# Mutating a minibinder against carboxylesterase 2

The target is carboxylesterase 2 from Burkholderiaceae.

Target sequence: MTALLTTIDVETAPNPEFAVILMHGLGADANDFVPLVPELRLGDLPAVRFVFPNATEMPVTGNNGYVMRAWYDILSFEGVNRQVDEAGLKASCERIRELIARENERGIPTSKIFLAGFSQGGAMTYTAGLTHPEKLAGLIVLSGYVPSPGLIDAAFSEANRDTPIFAAHGTQDPVLPIELALQGRDFALAHGCKLEWHTYPMQHSVCGEEVEALRVWLAARLRD

Starting minibinder: MIKFDDDFEDVDLDEDVEDFDEILLELDGDIVLLKTDPEGRIYAFFYSKGGYSAEIIQVKSAEFIEDGRVHLELANGVEIEPKAKKARRRR

In silico complex, binder last:
């Protein structure tokens, strides 16, 4: 067995009842979203373990082989669309399932685990979440898309059809134009998924209004 | 978050993008950092105003234009014109 991805873990209180596995964007690392935890202001709610995994470093073909932390390779760009390494995407989904299993070993059932991610991590959230065999607590997609609808179609999780999804995107995003995010949203909706959709007048980023909307959505799920 | 060192200086319109290893740009409050690798390829690193890291994408072309902006064509074909703030000259 390969060693688990390295992680930074942040707990909102002792004895966590829930977990959020939050995946960073292309070229970032586990540190990038650690500051989100205090901004969510979850202190009154059931305790949550936030797990921030590091993607492995790889040359990214679509960036002329520049080596960076990535969940999957980007093979080429065709306008706003991109071709991705589907085998690598699938392999990274399996690495995330290993982290879910570790949370189960640490006492948190899959039904109390959220997957979350930004950008490429958001793409991972859709792909891993909608193909995971056990029901998750929710999916949090920040500025993400669906890079390979075929991978999801081939292994769609009936258990996660009604798993709640929070999805948000910048209307002026130059990295992942909103048309690409809308395709991902519409794909999930066509599968009957339960999706709360948000847009903000921002670039490829996360704004304060988005964090507040996420806090409200997440708090409702933690209180159930 | 991006940390500046002492080598960063203001940019003017008479200079070429290729004269710099790094150029700090701003687009609507977000930071876009251009870095040039040893082979001369340019990458855009997008950072949100909240401090969260963003995605890296290769730049097809970059050129200083009027008002201290840089015209960028990204690998996905999107064009943006962020404002140049500071840069680090090639050594």
């Amino acid at each position: 067995m390969t060693a688990l991805l390295t992680t930074i873990d942040v707990e909102t209180a002792p004895n966590p009842e829930f977990a959020v596995i939050l995946m960073h964007g292309l070229g970032a690392d586990a540190n990038d979203f650690v500051p989100l935890v205090p901004e969510l202001r979850l202190g009154d709610l059931p305790a949550v373990r936030f797990v921030f995994p590091n993607a492995t470093e790889m040359p990214v073909t679509g960036n002329n082989g520049y080596v960076m932390r990535a969940w999957y390779d980007i093979l080429s760009f065709e306008g706003v669309n991109r071709q991705v390494d589907e085998a690598g995407l699938k392999a990274s989904c399996e690495r995330i399932r290993e982290l879910i299993a570790r949370e189960n070993e640490r006492g948190i059932p899959t039904s109390k685990i959220f997957l979350a991610g930004f950008s490429q991590g958001g793409a991972m959230t859709y792909t891993a979440g909608l193909t995971h065999p056990e029901k998750l607590a929710g999916l949090i997609v920040l500025s993400g898309y669906v890079p390979s609808p075929g991978l999801i179609d081939a292994a769609f999780s009936e258990a996660n059809r009604d798993t709640p999804i929070f999805a948000a995107h910048g209307t002026q995003d130059p990295v992942l134009p909103i048309e690409l995010a809308l395709q991902g949203r519409d794909f999930a909706l066509a599968h009957g998924c339960k999706l709360e959709w948000h847009t903000y007048p921002m670039q490829h980023s996360v704004c304060g209004e988005e964090v507040e909307a996420l806090r409200v959505w997440l708090a409702a799920r933690l209180r159930d | 978050m991006i940390k500046f060192d002492d080598d960063f200086e203001d940019v003017d319109l008479d200079e070429d993008v290729e004269d710099f290893d790094e150029i700090l740009l701003e687009l609507d409050g977000d930071i876009v950092l251009l870095k040039t690798d040893p082979e001369g390829r340019i990458y855009a690193f997008f950072y949100s105003k909240g401090g969260y890291s963003a995605e890296i994408i290769q730049v097809k072309s970059a050129e200083f234009i009027e008002d201290g902006r840089v015209h960028l064509e990204l690998a996905n074909g999107v064009e943006i014109e962020p404002k140049a703030k500071k840069a680090r000259r090639r050594r």

All structures and outcomes here are computed predictions, and none has been tested experimentally.

## Y52F + I56P

Versus the starting design, our first parent, Y52F + I56P is predicted to bind worse. The binder's loop residue Y52 hydrogen-bonds to target E39 and lies against F33, P35, L36 and V206. Phenylalanine lacks the hydroxyl and retains only F33 and V206. In strand 4, proline keeps target M68 but loses G27 and a backbone hydrogen bond to N63. Either mutation could be responsible.

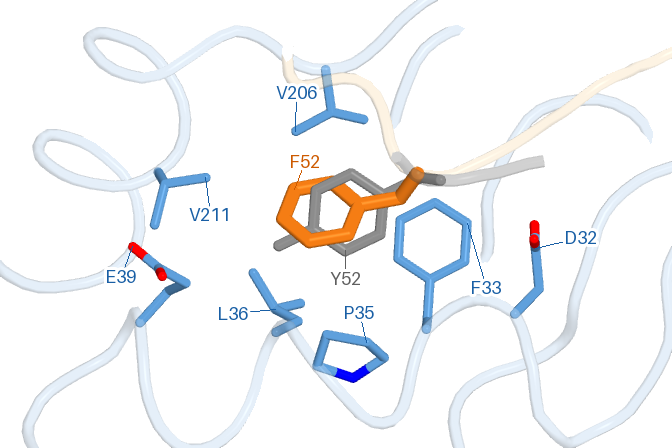
Y52F near target F33, P35, L36 and E39, with the old side chain gray, the new one orange and target residues blue. Throughout, dashed lines are the polar contacts of just the one model drawn; some don't hold up in repeat predictions, and the text doesn't count them.

## E55D + Q58M

Against the parent, E55D + Q58M is predicted to give a better binder. In strand 4, the shorter D55 gives up a salt bridge to target R82 and contact with L26, but hydrogen-bonds to H204 as well as S119. M58 keeps the backbone hydrogen bond to target N63 and swaps a hydrogen bond to N64 for packing. Aspartate's reach may suit the S119 and H204 pair, though M58 could also contribute. This variant becomes the parent.

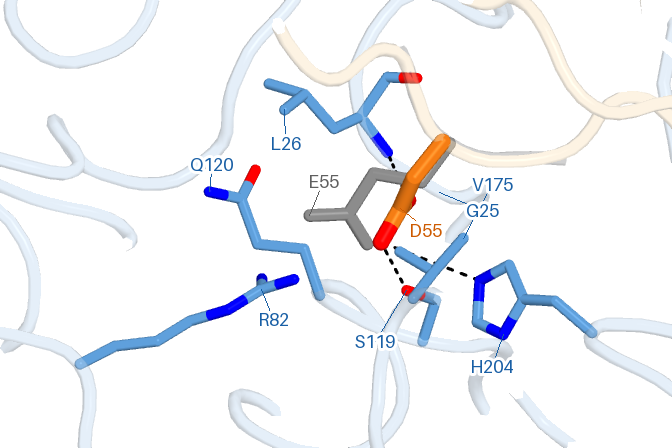
E55D among target L26, R82, S119 and H204.

## A54P + I56W + N76A

In this binder, A54P + I56W + N76A sharply reduces predicted binding. In strand 4, P54 gains contact with target F118 and S205, and W56 with G27. Alanine cannot replace the hydrogen bonds from the binder's loop residue N76 to the backbone of target P174 and V175. The whole binder also shifts, perhaps to accommodate the bulky tryptophan.

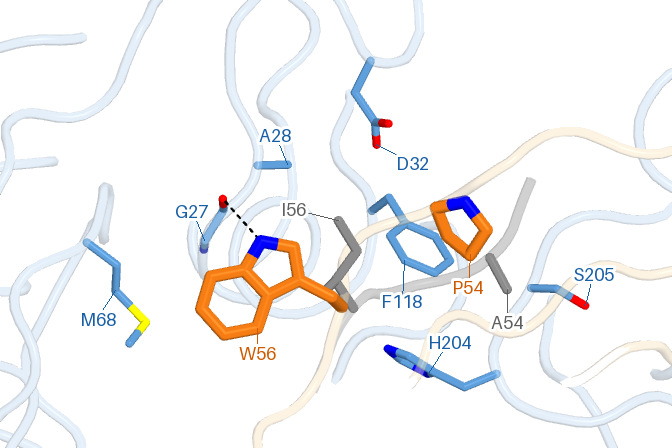
I56W and A54P near target G27, M68, F118 and S205, with the old binder laid onto the new pose.

## D55E + I56P + M58Q

Swap in D55E + I56P + M58Q and the binder ends up weaker in the prediction. This undoes both accepted mutations and adds a proline. E55 still hydrogen-bonds to target S119 and H204, but packs against L26 instead of V175 and H204. Q58 loses methionine's packing on target N63 and N64, and P56 again lacks the backbone bond to N63. Having both hydrogen bonds at 55 does not seem to be enough.

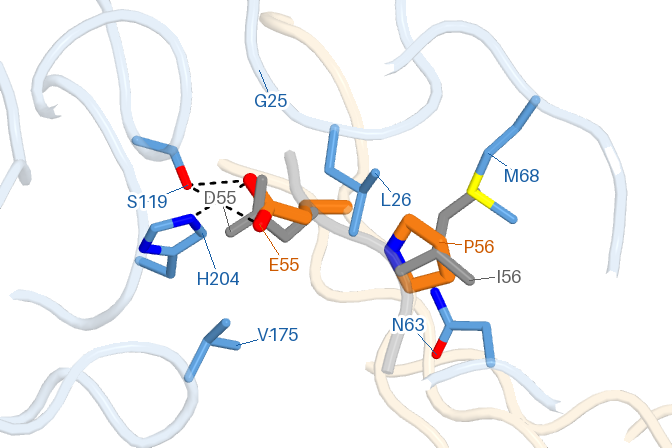
D55E and I56P near target L26, M68, S119 and H204.

## L27I + D28S + N76T

Versus the parent, L27I + D28S + N76T is predicted to bind about equally well. I27, in strand 1, rests on target Q203 as leucine does, and loop position 28 only grazes the target with either side chain. T76 loses target F77 and one hydrogen bond, but keeps the bond to the P174 backbone and packs against V175. A small polar residue appears tolerable here. The parent stays.

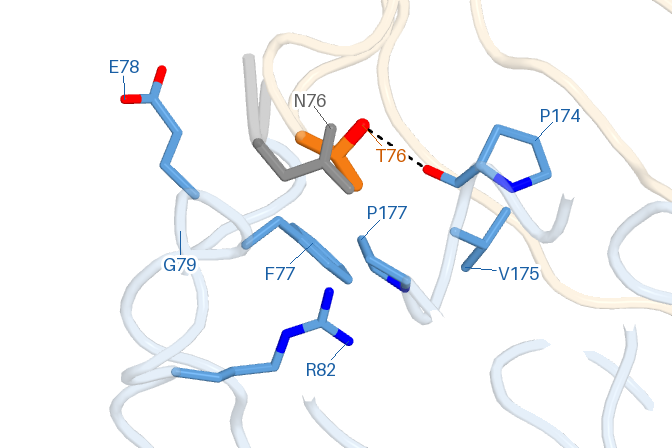
N76T beside target F77, P174 and V175.

## S53D + D55N

Against the parent, S53D + D55N is predicted to leave a far poorer binder, with no reliable placement on the target. The binder's loop residue S53 has a backbone hydrogen bond to target D32, so aspartate there would bring two negative charges together. N55 removes the charge from the group that bonds to target S119 and H204. Both are plausible causes, but there are no new contacts to inspect.

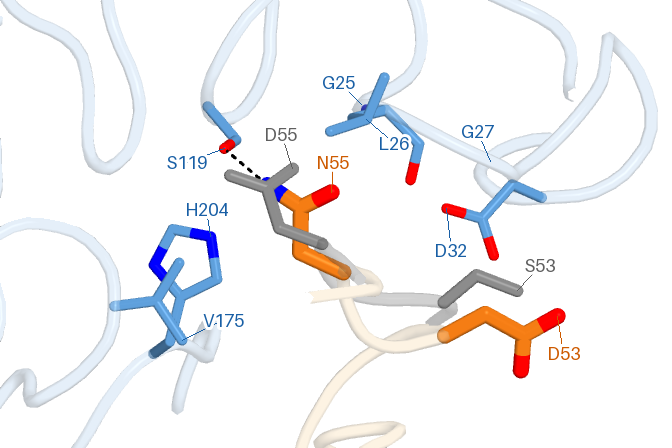
D55N and S53D with target D32, S119 and H204.

## Y52K + A54F + I57D

In this binder, Y52K + A54F + I57D greatly reduces predicted binding, and no dependable complex emerges. Two mutations put charges where the parent makes hydrophobic contacts: Y52 against target F33, L36 and V206, and strand 4's I57 against target F77. Burying a charge is costly without a partner. The third puts a large ring where alanine just brushes target L26, which may crowd the site.

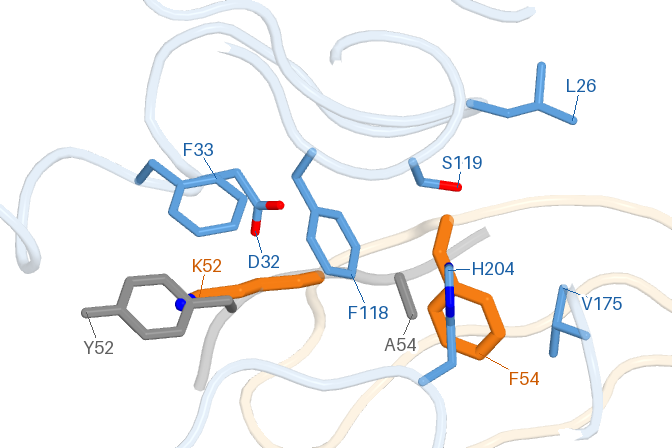
Y52K and A54F with target L26, D32, F33 and F118.

## L27M + L74F + N76D

Swap in L27M + L74F + N76D and the binder ends up far weaker in the prediction, without a trustworthy pose. Aspartate cannot donate hydrogen bonds as asparagine does, so it may be a poor match for the backbone at target P174 and V175. F74 also adds bulk in strand 6, where leucine meets target P174, and M27 alters the residue facing Q203. Their effects cannot be separated.

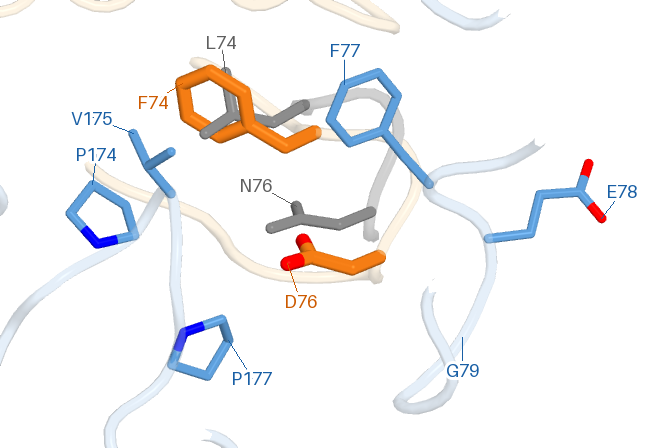
N76D and L74F with target F77, P174 and V175.

## S48G + Y52M + I56V

Versus the parent, S48G + Y52M + I56V is predicted to bind better. Flexible M52 gives up target E39 and V206 but settles against F33, P35 and L36. In the same loop, G48 nearly loses contact with target S205, which binder S53 now picks up. V56 keeps target M68 without the backbone bond to N63, while binder A54 gains a backbone bond to D32.

Slimmer side chains may let this segment seat more snugly, and the lost hydrogen bonds appear dispensable. All three mutations pass into the new parent.

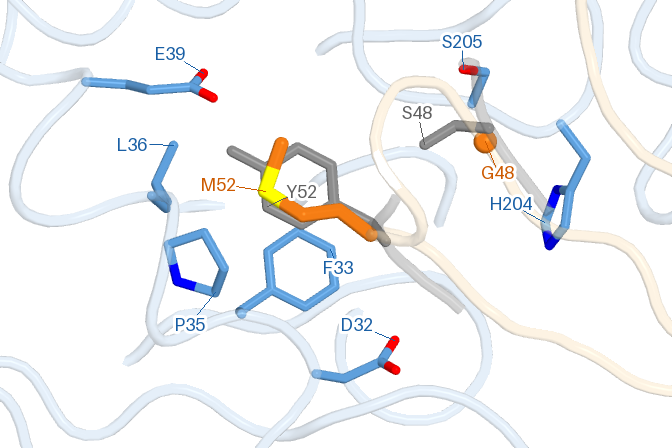
Y52M and S48G near target F33, P35, L36 and S205.

## D28V + D55H + V78I

Against the parent, D28V + D55H + V78I is predicted to give a poorer binder. H55 touches more of the target, adding L26 and V175, but hydrogen-bonds only to S119. V28 loses the hydrogen bond that D28 now makes to target Q203, while touching Q172. In strand 7, I78 extends from target P174 to P177. The extra packing apparently fails to repay the lost polar interactions.

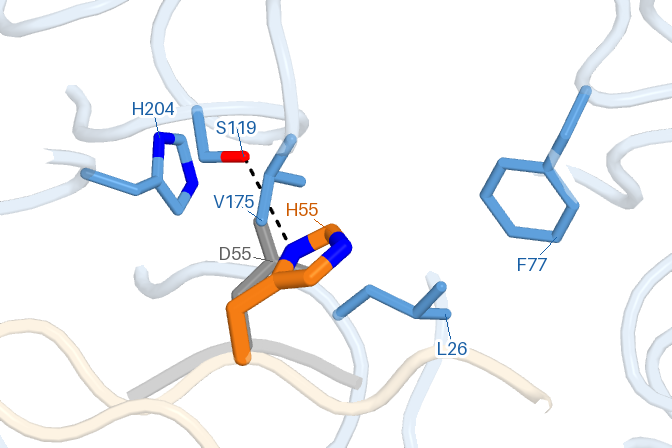
D55H among target L26, S119, V175 and H204.

## D55Q + V56F + K60N

In this binder, D55Q + V56F + K60N sharply reduces predicted binding, leaving its position on the target uncertain. Q55 is longer than aspartate and uncharged, and F56 puts a ring where valine meets target M68. Since the binder's K60, in strand 5, has no consistent target contact, the two strand 4 mutations are the likelier causes.

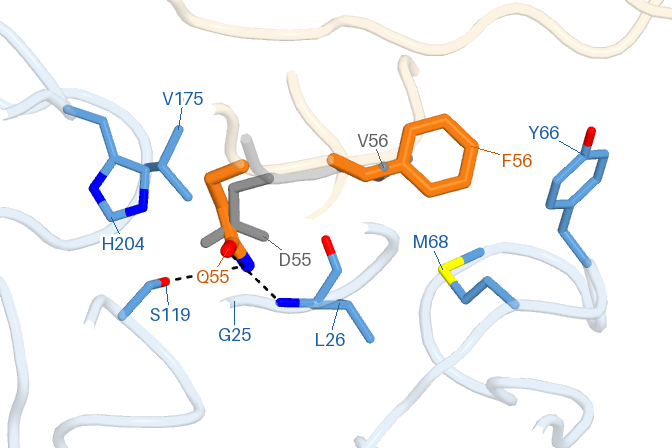
D55Q and V56F with target M68, S119 and H204.

## M52F + I57K

Swap in M52F + I57K and the binder ends up much weaker in the prediction, with no convincing complex. A rigid ring may follow target F33, P35 and L36 less well than methionine. Lysine brings a charge to the contact with target F77, as aspartate did earlier. That suggests position 57 prefers a hydrophobic residue, although neither charge is tested alone.

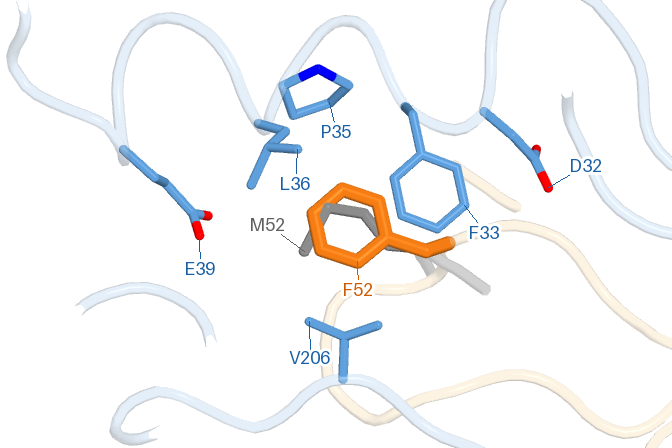
M52F with target F33, P35 and L36.

## D30E + D55E

Versus the parent, D30E + D55E is predicted to bind far worse. E30, in strand 2, turns a glancing approach into packing on target Q203 and a hydrogen bond to S205. E55 keeps both of aspartate's hydrogen bonds and adds one to the target's L26 backbone. Binder S53 loses its bond to target D32 and binder D28 its packing on Q203, so the longer side chains may displace their neighbors. Still, the contacts hardly explain so large a drop.

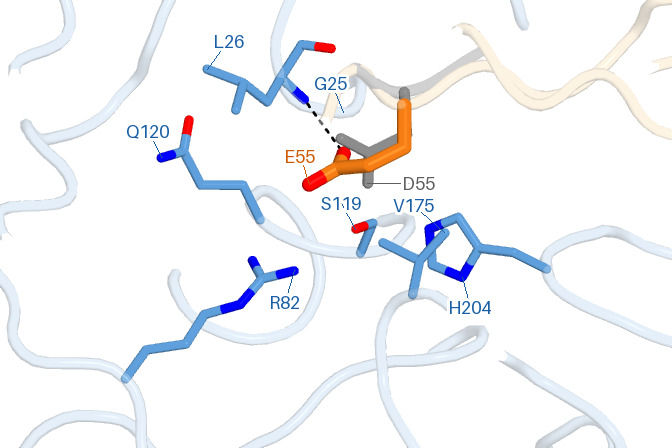
D55E among target L26, S119, V175 and H204.

## K49Y + D55E + V56L

Against the parent, K49Y + D55E + V56L is predicted to leave a poorer binder. In the loop, K49 scarcely reaches the target, whereas Y49 hydrogen-bonds to E39 and V206 and touches C207, G208 and V211. E55 and L56 each add a hydrogen bond to the target's L26 backbone. These gains do not explain the result, but glutamate at 55 once more accompanies a decline.

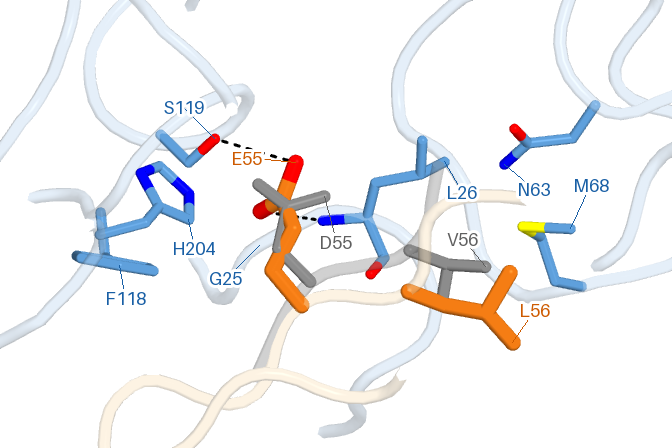
D55E and V56L near target L26, M68, S119 and H204.

## F46M + N76Q

In this binder, F46M + N76Q greatly reduces predicted binding. In strand 3, F46 covers target P174 and V175, while methionine reaches only V175. Q76 preserves asparagine's contacts, including both hydrogen bonds, and binder M52 slips off target P35. Losing the ring may matter, or the longer glutamine may hold its bonds only with strain.

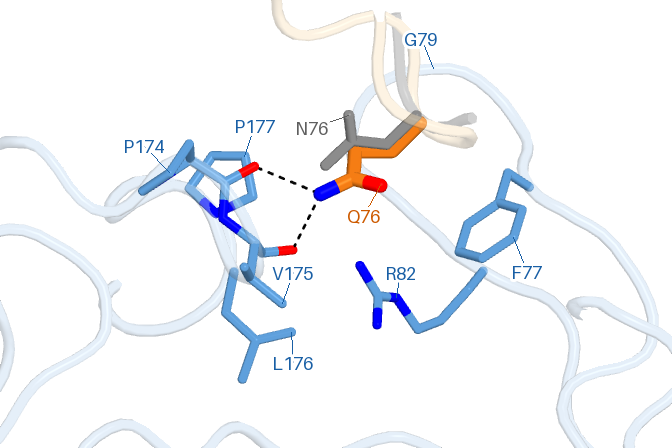
N76Q beside target F77, P174 and V175.

## Y43Q + F46N + I57E

Swap in Y43Q + F46N + I57E and the binder ends up far weaker in the prediction. In strand 3, Q43 keeps target Y66 but loses N63, and N46 no longer covers P174 and V175. E57 only skims target F77. Polar side chains replace three large packing groups at once, probably leaving hydrophobic target surface poorly covered.

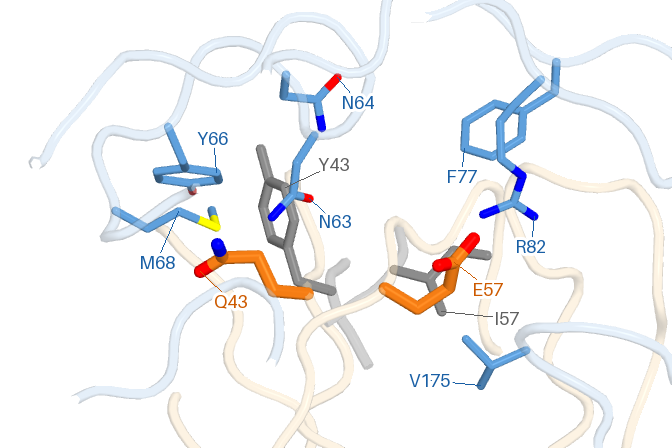
Y43Q and I57E near target N63, Y66 and F77.

## G48H + A54F + I80L

Versus the parent, G48H + A54F + I80L is predicted to bind far worse. H48 reaches target F33, F118 and S205. F54 meets target G27 and A28 but loses the backbone bond to D32. L80, in strand 7, stays on target P174. Meanwhile binder M52 loses target F33 and P35, suggesting that the new rings push it out of place.

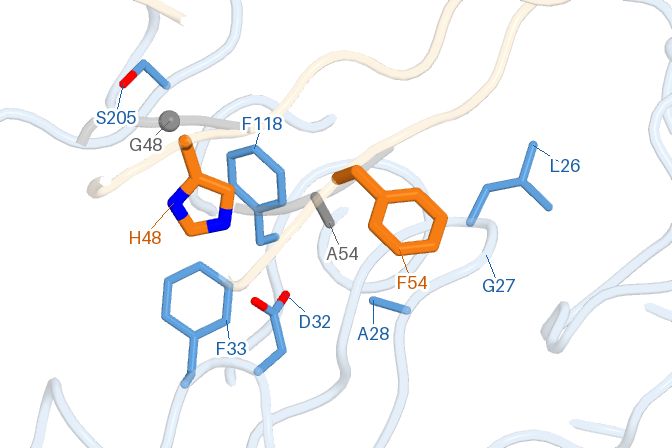
A54F and G48H near target G27, A28, D32, F33 and F118.

## What this target wants from a binder

The best design carries S48G + Y52M + E55D + I56V + Q58M. It has a confidently modelled interface and is predicted to bind far better than the start.

Final sequence: MIKFDDDFEDVDLDEDVEDFDEILLELDGDIVLLKTDPEGRIYAFFYGKGGMSADVIMVKSAEFIEDGRVHLELANGVEIEPKAKKARRRR

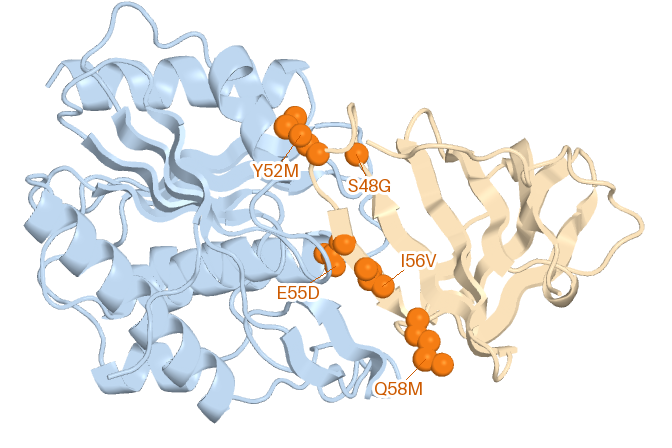
The final complex, with the target pale blue, the binder pale orange and side chains that differ from the start as orange spheres.

Because mutations come in groups, preferences at single positions remain inferences. The predictions favor aspartate at binder position 55, hydrogen-bonded to target S119 and H204. Every variant that replaces it fares worse. Around it they favor small residues: glycine at 48, serine and alanine at 53 and 54 with backbone bonds to target D32, and valine at 56 against M68.

They also favor hydrophobic cover, with methionine at 52 on target F33, P35 and L36, isoleucine at 57 on F77, and methionine at 58 on N63 and N64. Aromatic binder residues Y43 and F46 cover target Y66 and the P174 and V175 pair, respectively, while binder L74, V78 and I80 gather around P174. Position 76 suits a short hydrogen-bond donor, asparagine or threonine, facing the target backbone.

The predictions argue against charge at 57, rings at 48 and 54, proline or aromatics at 56, and losing the ring at 46. Extra contacts alone are a poor guide, since several variants gain them and are still predicted to bind worse.